Substitutions in a nanobody against a bacterial DUF4186 domain-containing protein

Target, the DUF4186 domain-containing protein: MFTTAQERKNALSKSKFRSRFFLSPEDIEYIKKASWPVIRSHAYDFIAQRVAPKHPENDGRQTPYAGHPVFKAQHATATCCRGCLAKWYGIPKGRMLTRGEVDMVVVAIVEWLEEHVGKNKVLPEKKSENQVPELQATFW

Starting nanobody, numbered sequentially along its chain: QVQLVESGGGLVQAGGSLRLSCAASGFTLSKYSSYWYRQAPGKEREWVAAIQYILGRTEYADSVKGRFTISRDNAKNTVYLQMNSLKPEDTAVYYCYVYRDREYWGQGTQVTVSA

This is the structural model for those sequences.
Amino acid sequence: MFTTAQERKNALSKSKFRSRFFLSPEDIEYIKKASWPVIRSHAYDFIAQRVAPKHPENDGRQTPYAGHPVFKAQHATATCCRGCLAKWYGIPKGRMLTRGEVDMVVVAIVEWLEEHVGKNKVLPEKKSENQVPELQATFW
Amino acid sequence: QVQLVESGGGLVQAGGSLRLSCAASGFTLSKYSSYWYRQAPGKEREWVAAIQYILGRTEYADSVKGRFTISRDNAKNTVYLQMNSLKPEDTAVYYCYVYRDREYWGQGTQVTVSA
Repeated sequence: MFTTAQERKNALSKSKFRSRFFLSPEDIEYIKKASWPVIRSHAYDFIAQRVAPKHPENDGRQTPYAGHPVFKAQHATATCCRGCLAKWYGIPKGRMLTRGEVDMVVVAIVEWLEEHVGKNKVLPEKKSENQVPELQATFW
Repeated sequence: QVQLVESGGGLVQAGGSLRLSCAASGFTLSKYSSYWYRQAPGKEREWVAAIQYILGRTEYADSVKGRFTISRDNAKNTVYLQMNSLKPEDTAVYYCYVYRDREYWGQGTQVTVSA
């Protein structure tokens, strides 16, 4: 078990499986069009509905591998199932996640997405004027 | 069959107000977060407001903060967008949006704000 979030992030970056996830150009475009508040809201919904329950459906397989950039982030951050939450976050099985635990998990997901949109922000597309840093496209 | 139907759009002078409604059928709206987007002619669709199903937390795009309010009436299975202090720049088709297993969009309602 990890004593800090940074120690956990370091361990995740050394996992061959977890470190292979990245955002495609299509994922990055989706995030830009949806906007960050909506992406965070989707992450809350996925965690609350699929992972947080005491007895989640499809236990061990709660999160698809494709279809939404949040799913990729969940696998990369080990927030994809109750077994992963127990191993990497110390959140025991056999009870519903607390609100604070849901918040912590969503923070990990969004941070991973933000970091990986930034790594891919040199997309071959014209950025809007508003100029907001490329990763924080206040355009669209 | 899931359906979202927006209403309440129209023509209004700058400084005026409108209230948009999005009635949901085929699912229980309060189990999902709801969103408003808008699209002005020739522009990309942009997010406007969100209401999260967990605790009813609301968020707004910077361009509308303090002027627009999203709310939900669970008994009517409806989400609202109260738009005050409207500006010509708010002219757009407004869309209701929910994500369940995939994206669901309403048909849109036109809001036109004249100078």

All structures and binding outcomes here are computed predictions, not measurements.

1. Are arginine in place of Ser33 and phenylalanine in place of Tyr35 in the nanobody expected to enhance or reduce affinity? Prediction: To reduce it greatly. Originally, both side chains hydrogen-bond to target Ser41, Ser33 also bonds to target Asp45, and Tyr35 rests against target Val38, Ser41 and His42. The mutant cannot be placed reliably on the target, and this pair alone does not show which substitution is responsible.

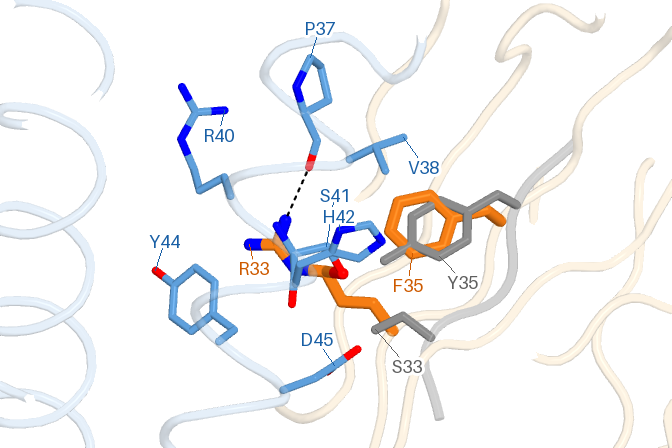
Arginine in place of Ser33 and phenylalanine in place of Tyr35, with old side chains gray, new ones orange, and target residues, including Ser41 and Asp45, blue. Here and below, any dashes link polar atoms that lie close in one sampled model; the discussion ignores those that don't recur across predictions.

2. Do lysines in place of the binder's Ser33 and Ile54 impair binding? Prediction: Yes, severely. No dependable binding arrangement emerges. Long, charged side chains may suit neither serine's close hydrogen bonding nor isoleucine's nonpolar contact with target Ala48.

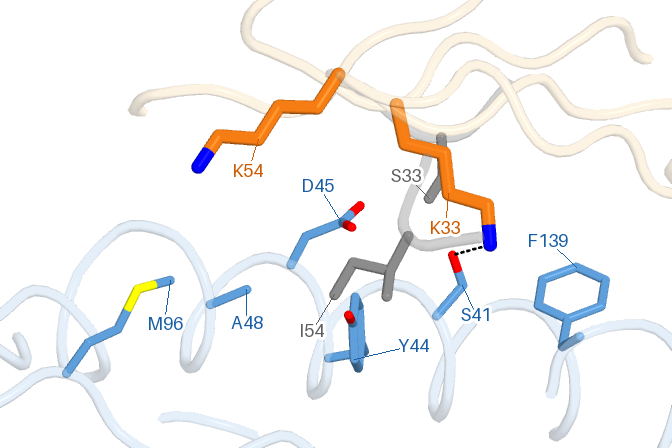
Lysines in place of Ser33 and Ile54, with target Ser41, Asp45 and Ala48.

3. How should glutamate in place of the binder's Lys31, with threonine in place of Ile54, be categorised? Prediction: Strongly affinity-reducing. The mutant's position is uncertain. Lys31 bonds to target Gln49 through its backbone, which glutamate could also do, so reversed charge or poorer packing by threonine on target Ala48 may be the cause.

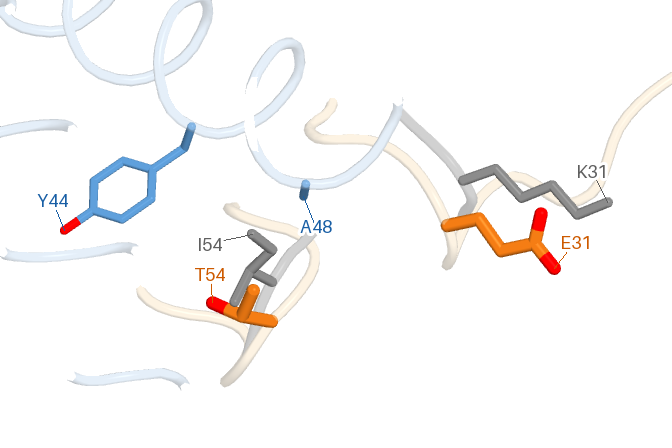
Glutamate in place of Lys31 and threonine in place of Ile54, with target Tyr44 and Ala48.

4. Does tryptophan in place of the binder's Tyr35 leave binding unchanged? Prediction: No, binding falls sharply. No convincing complex is modelled. The larger double ring probably does not fit where tyrosine meets target Val38, Ser41 and His42.

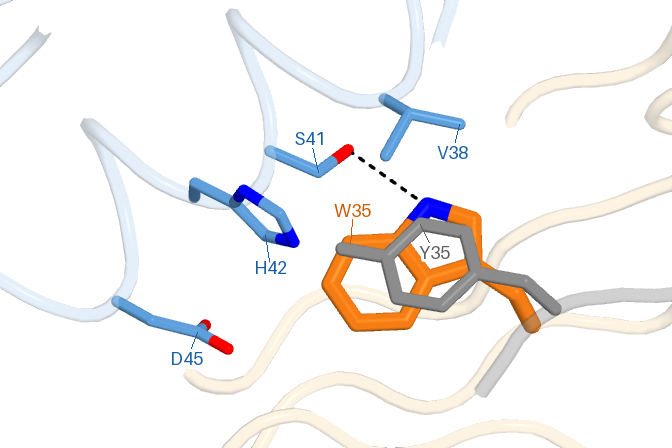
Tryptophan in place of Tyr35, with target Val38, Ser41 and His42.

5. Can asparagine in place of the binder's Ile54 be regarded as beneficial for engaging the target? Prediction: No, it is highly detrimental. Isoleucine in CDR2 lies against target Ala48, whereas the mutant finds no clear seat. This suggests that the site needs nonpolar surface, which a small polar amide lacks.

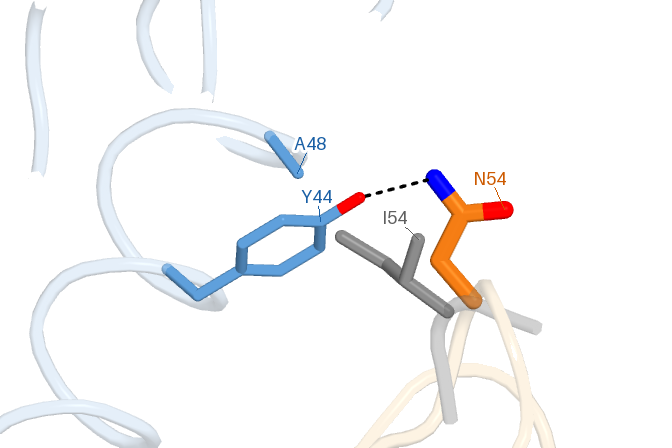
Asparagine in place of Ile54, with target Tyr44 and Ala48.

6. Are methionine in place of Gln52 and isoleucine in place of Arg57, both in CDR2, expected to enhance or reduce affinity? Prediction: Neither. Methionine packs against target Ser41 and Tyr44, which glutamine only grazes, and isoleucine removes a positive charge near target Arg99. However, binder Tyr53 loses contact with target Asp45, possibly offsetting those gains. The starting design remains the current lead.

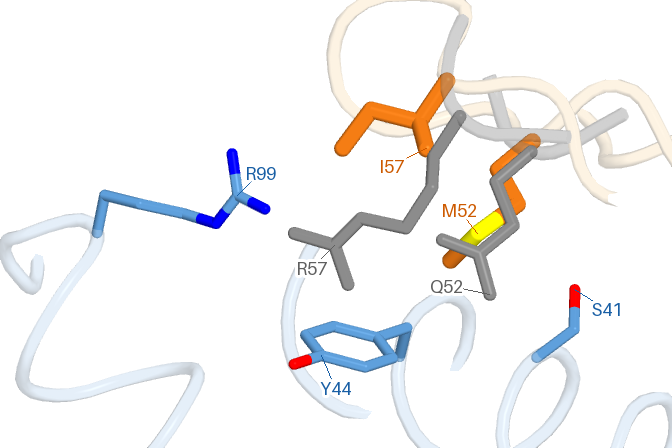
Methionine in place of Gln52 and isoleucine in place of Arg57, with target Ser41, Tyr44 and Arg99.

7. Does phenylalanine in place of Tyr99, in CDR3, impair binding? Prediction: Yes, greatly. Tyrosine nestles against target His42, Phe46 and His68, and without its hydroxyl the binder has no well-defined placement. Ring packing alone does not explain this, so the hydroxyl may have a polar role.

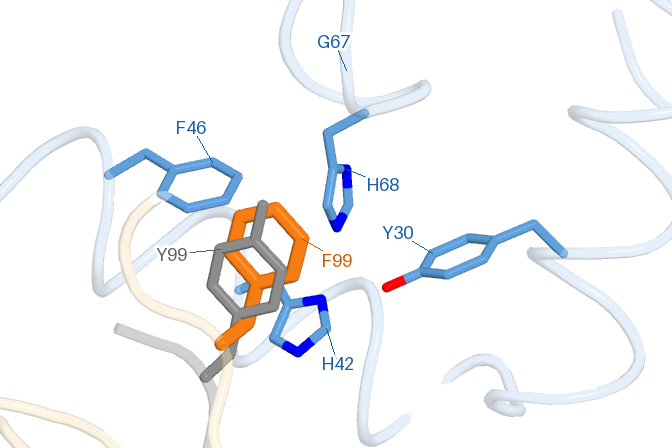
Phenylalanine in place of Tyr99, with target His42, Phe46, Gly67 and His68.

8. Is aspartate in place of Tyr32, in CDR1, affinity-enhancing, affinity-reducing or affinity-neutral? Prediction: Affinity-reducing, by a wide margin. Tyrosine lies against target Gln49, which the short aspartate hardly reaches, and binder Tyr53 also loses contact with target Asp45. An aromatic ring seems to support the packing here.

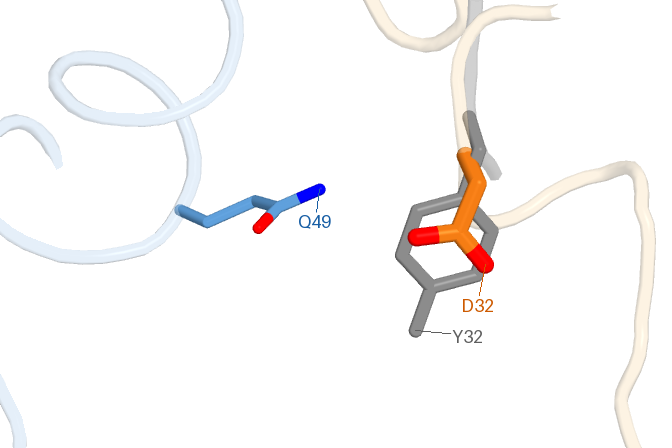
Aspartate in place of Tyr32, with target Gln49.

9. Does phenylalanine in place of the binder's Tyr35, on its own, leave binding unchanged? Prediction: No, binding goes up. The ring still contacts target Val38, Ser41 and His42. Target Ser41 loses its hydrogen bonds to binder residues 33 and 35 but gains one to binder Gln52, while binder Tyr97 loses its bond to target His42. The ring's fit apparently matters more than the hydroxyl, which points to arginine as the problem in mutant 1. This becomes the current lead.

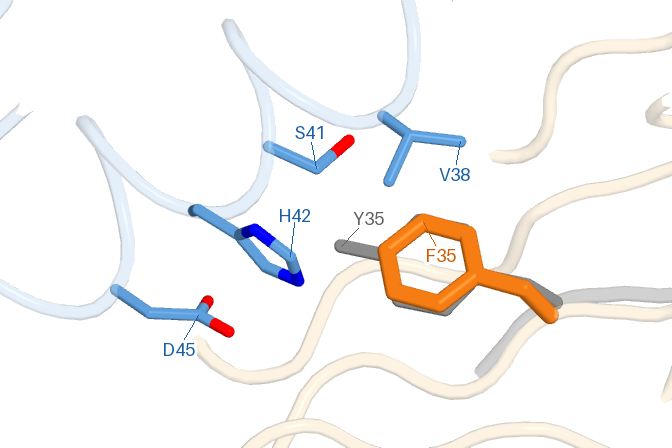
Phenylalanine in place of Tyr35, with target Val38, Ser41 and His42.

10. Can methionine in place of Tyr53 and tyrosine in place of Leu55, both in CDR2, be regarded as beneficial? Prediction: Yes, together they improve binding. Methionine keeps the contact with target Asp45 but gives up target Gln49. Where leucine meets only target Arg99, tyrosine also bonds to that residue's backbone and reaches target Tyr44. That broader contact may explain the gain, though neither substitution is tested alone. Both join Phe35 in the current lead.

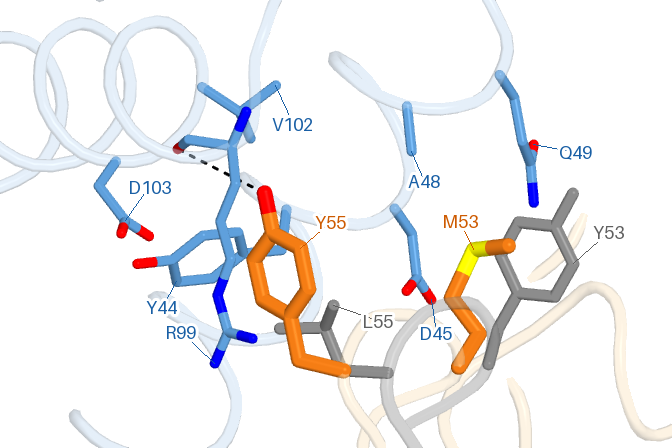
Methionine in place of Tyr53 and tyrosine in place of Leu55, with target Tyr44, Asp45, Gln49 and Arg99.

11. Are phenylalanine in place of the binder's Tyr32 and lysine in place of its Arg57 expected to enhance or reduce affinity? Prediction: Neither. Phenylalanine preserves the packing on target Gln49, which binder Met53 now also touches. In the current lead, Arg57 hydrogen-bonds to target Tyr44 and forms a salt bridge with target Asp103, but sits near the like charge of target Arg99. Lysine makes no lasting contact, perhaps shedding attraction and repulsion together. Neither substitution is kept.

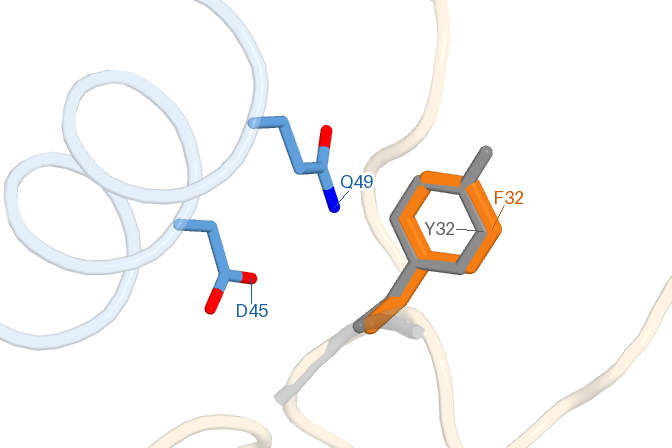
Phenylalanine in place of Tyr32, with target Asp45 and Gln49.

12. Do alanine in place of the binder's Ser33 and valine in place of its Ile54 impair binding? Prediction: Yes, severely. Alanine retains the backbone hydrogen bond to target Asp45 but loses the side-chain one, while valine still touches target Tyr44. The binder shifts, and its Tyr32 leaves target Gln49, although its Gln52 and Met53 gain packing. The missing serine hydroxyl is a plausible cause, but the smaller valine may contribute.

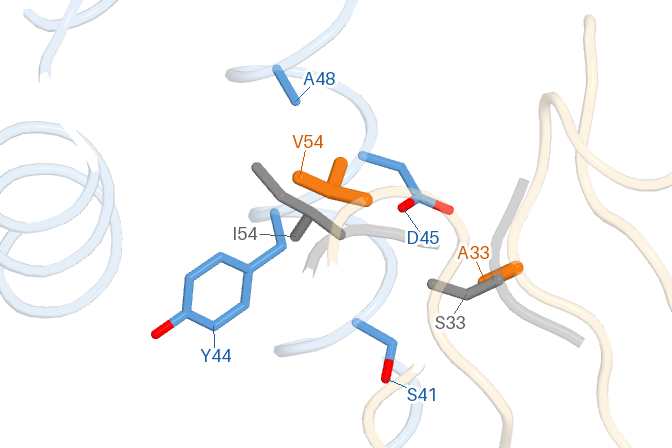
Alanine in place of Ser33 and valine in place of Ile54, with target Tyr44 and Asp45.

13. Which category fits valine in place of the binder's Arg57? Prediction: Affinity-neutral. Valine gives up the bonds to target Tyr44 and Asp103 and only brushes target Arg99. Relief of charge repulsion may compensate, as may new packing by binder Gln52 on target Ser41 and binder Met53 on target Gln49. The current lead keeps arginine.

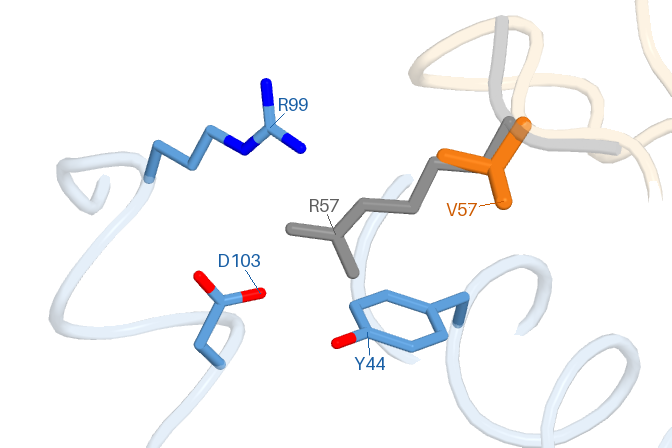
Valine in place of Arg57, with target Tyr44, Arg99 and Asp103.

14. Do tyrosine in place of the binder's Ile54 and aspartate in place of its Glu103 leave binding unchanged? Prediction: No, binding rises. Tyrosine extends isoleucine's contact with target Tyr44 to target Ala48 and Val102, a largely nonpolar patch suited to a broad ring. In CDR3, aspartate packs against and hydrogen-bonds to target Tyr30, which glutamate scarcely touches. Binder framework residues Tyr37 and Arg45 gain contacts with target Phe139 and Trp140 respectively, while binder Tyr99 loses a bond to the backbone of target Gly67. Either substitution could drive the gain, and both are carried forward.

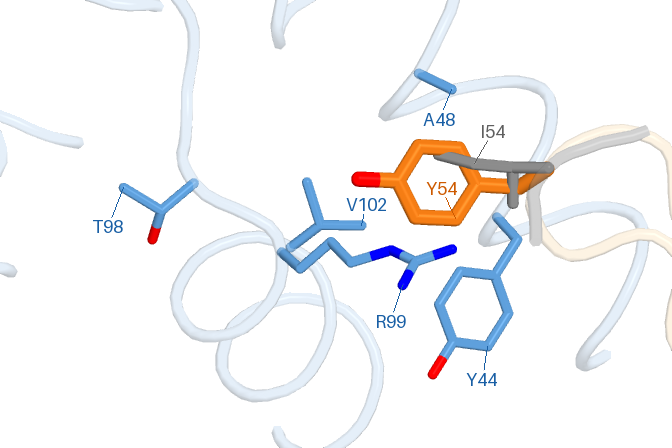
Tyrosine in place of Ile54, with target Tyr44, Ala48 and Val102.

15. Can lysine in place of the binder's Ser33 and phenylalanine in place of its Tyr55 be regarded as beneficial? Prediction: No, they are highly detrimental. The pair removes hydroxyls that bond to target Asp45 and Asp103, and no trustworthy complex results. Lysine is suspect, since every mutant replacing Ser33 fares badly, but its effect is not isolated.

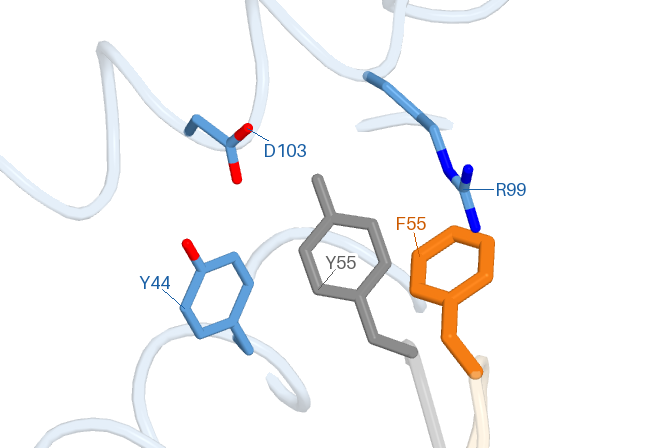
Phenylalanine in place of Tyr55, overlaid on the earlier design's pose, with target Tyr44, Arg99 and Asp103.

The best design overall is mutant 14, carrying Phe35, Met53, Tyr54, Tyr55 and Asp103. It is predicted to bind far better than the starting nanobody, with a confidently modelled interface.

Final sequence: QVQLVESGGGLVQAGGSLRLSCAASGFTLSKYSSFWYRQAPGKEREWVAAIQMYYGRTEYADSVKGRFTISRDNAKNTVYLQMNSLKPEDTAVYYCYVYRDRDYWGQGTQVTVSA

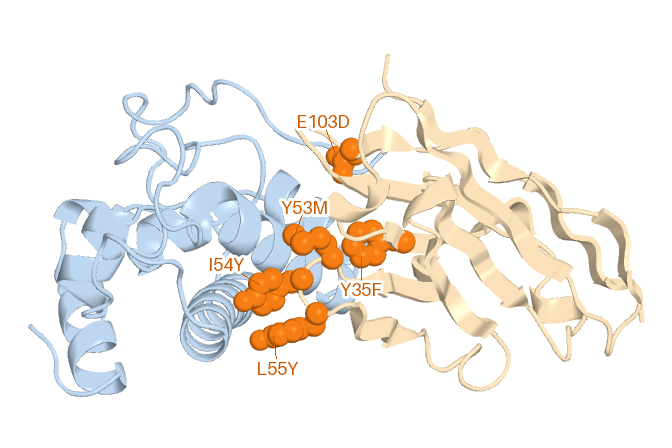
The final complex, with the target pale blue, the binder pale orange, and side chains that differ from the start as orange spheres.

Against this target, the predictions favor aromatic packing along the helix bearing Ser41, Asp45 and Gln49, supported by well-placed hydrogen bonds. In the binder's CDR1, that means a ring at 32, serine at 33 and phenylalanine at 35. In CDR2, tyrosines at 54 and 55 span target Tyr44 and the helix bearing Arg99, alongside methionine at 53. In CDR3, they favor tyrosine at 99 and aspartate at 103, though the gains at 53, 54, 55 and 103 all come from paired substitutions. Binder position 57 tolerates varied side chains.

The predictions argue against aspartate at binder position 32, tryptophan at 35, asparagine at 54 and phenylalanine at 99. On the evidence of paired substitutions only, they also discourage replacing Ser33, whether with alanine or a long, positively charged side chain.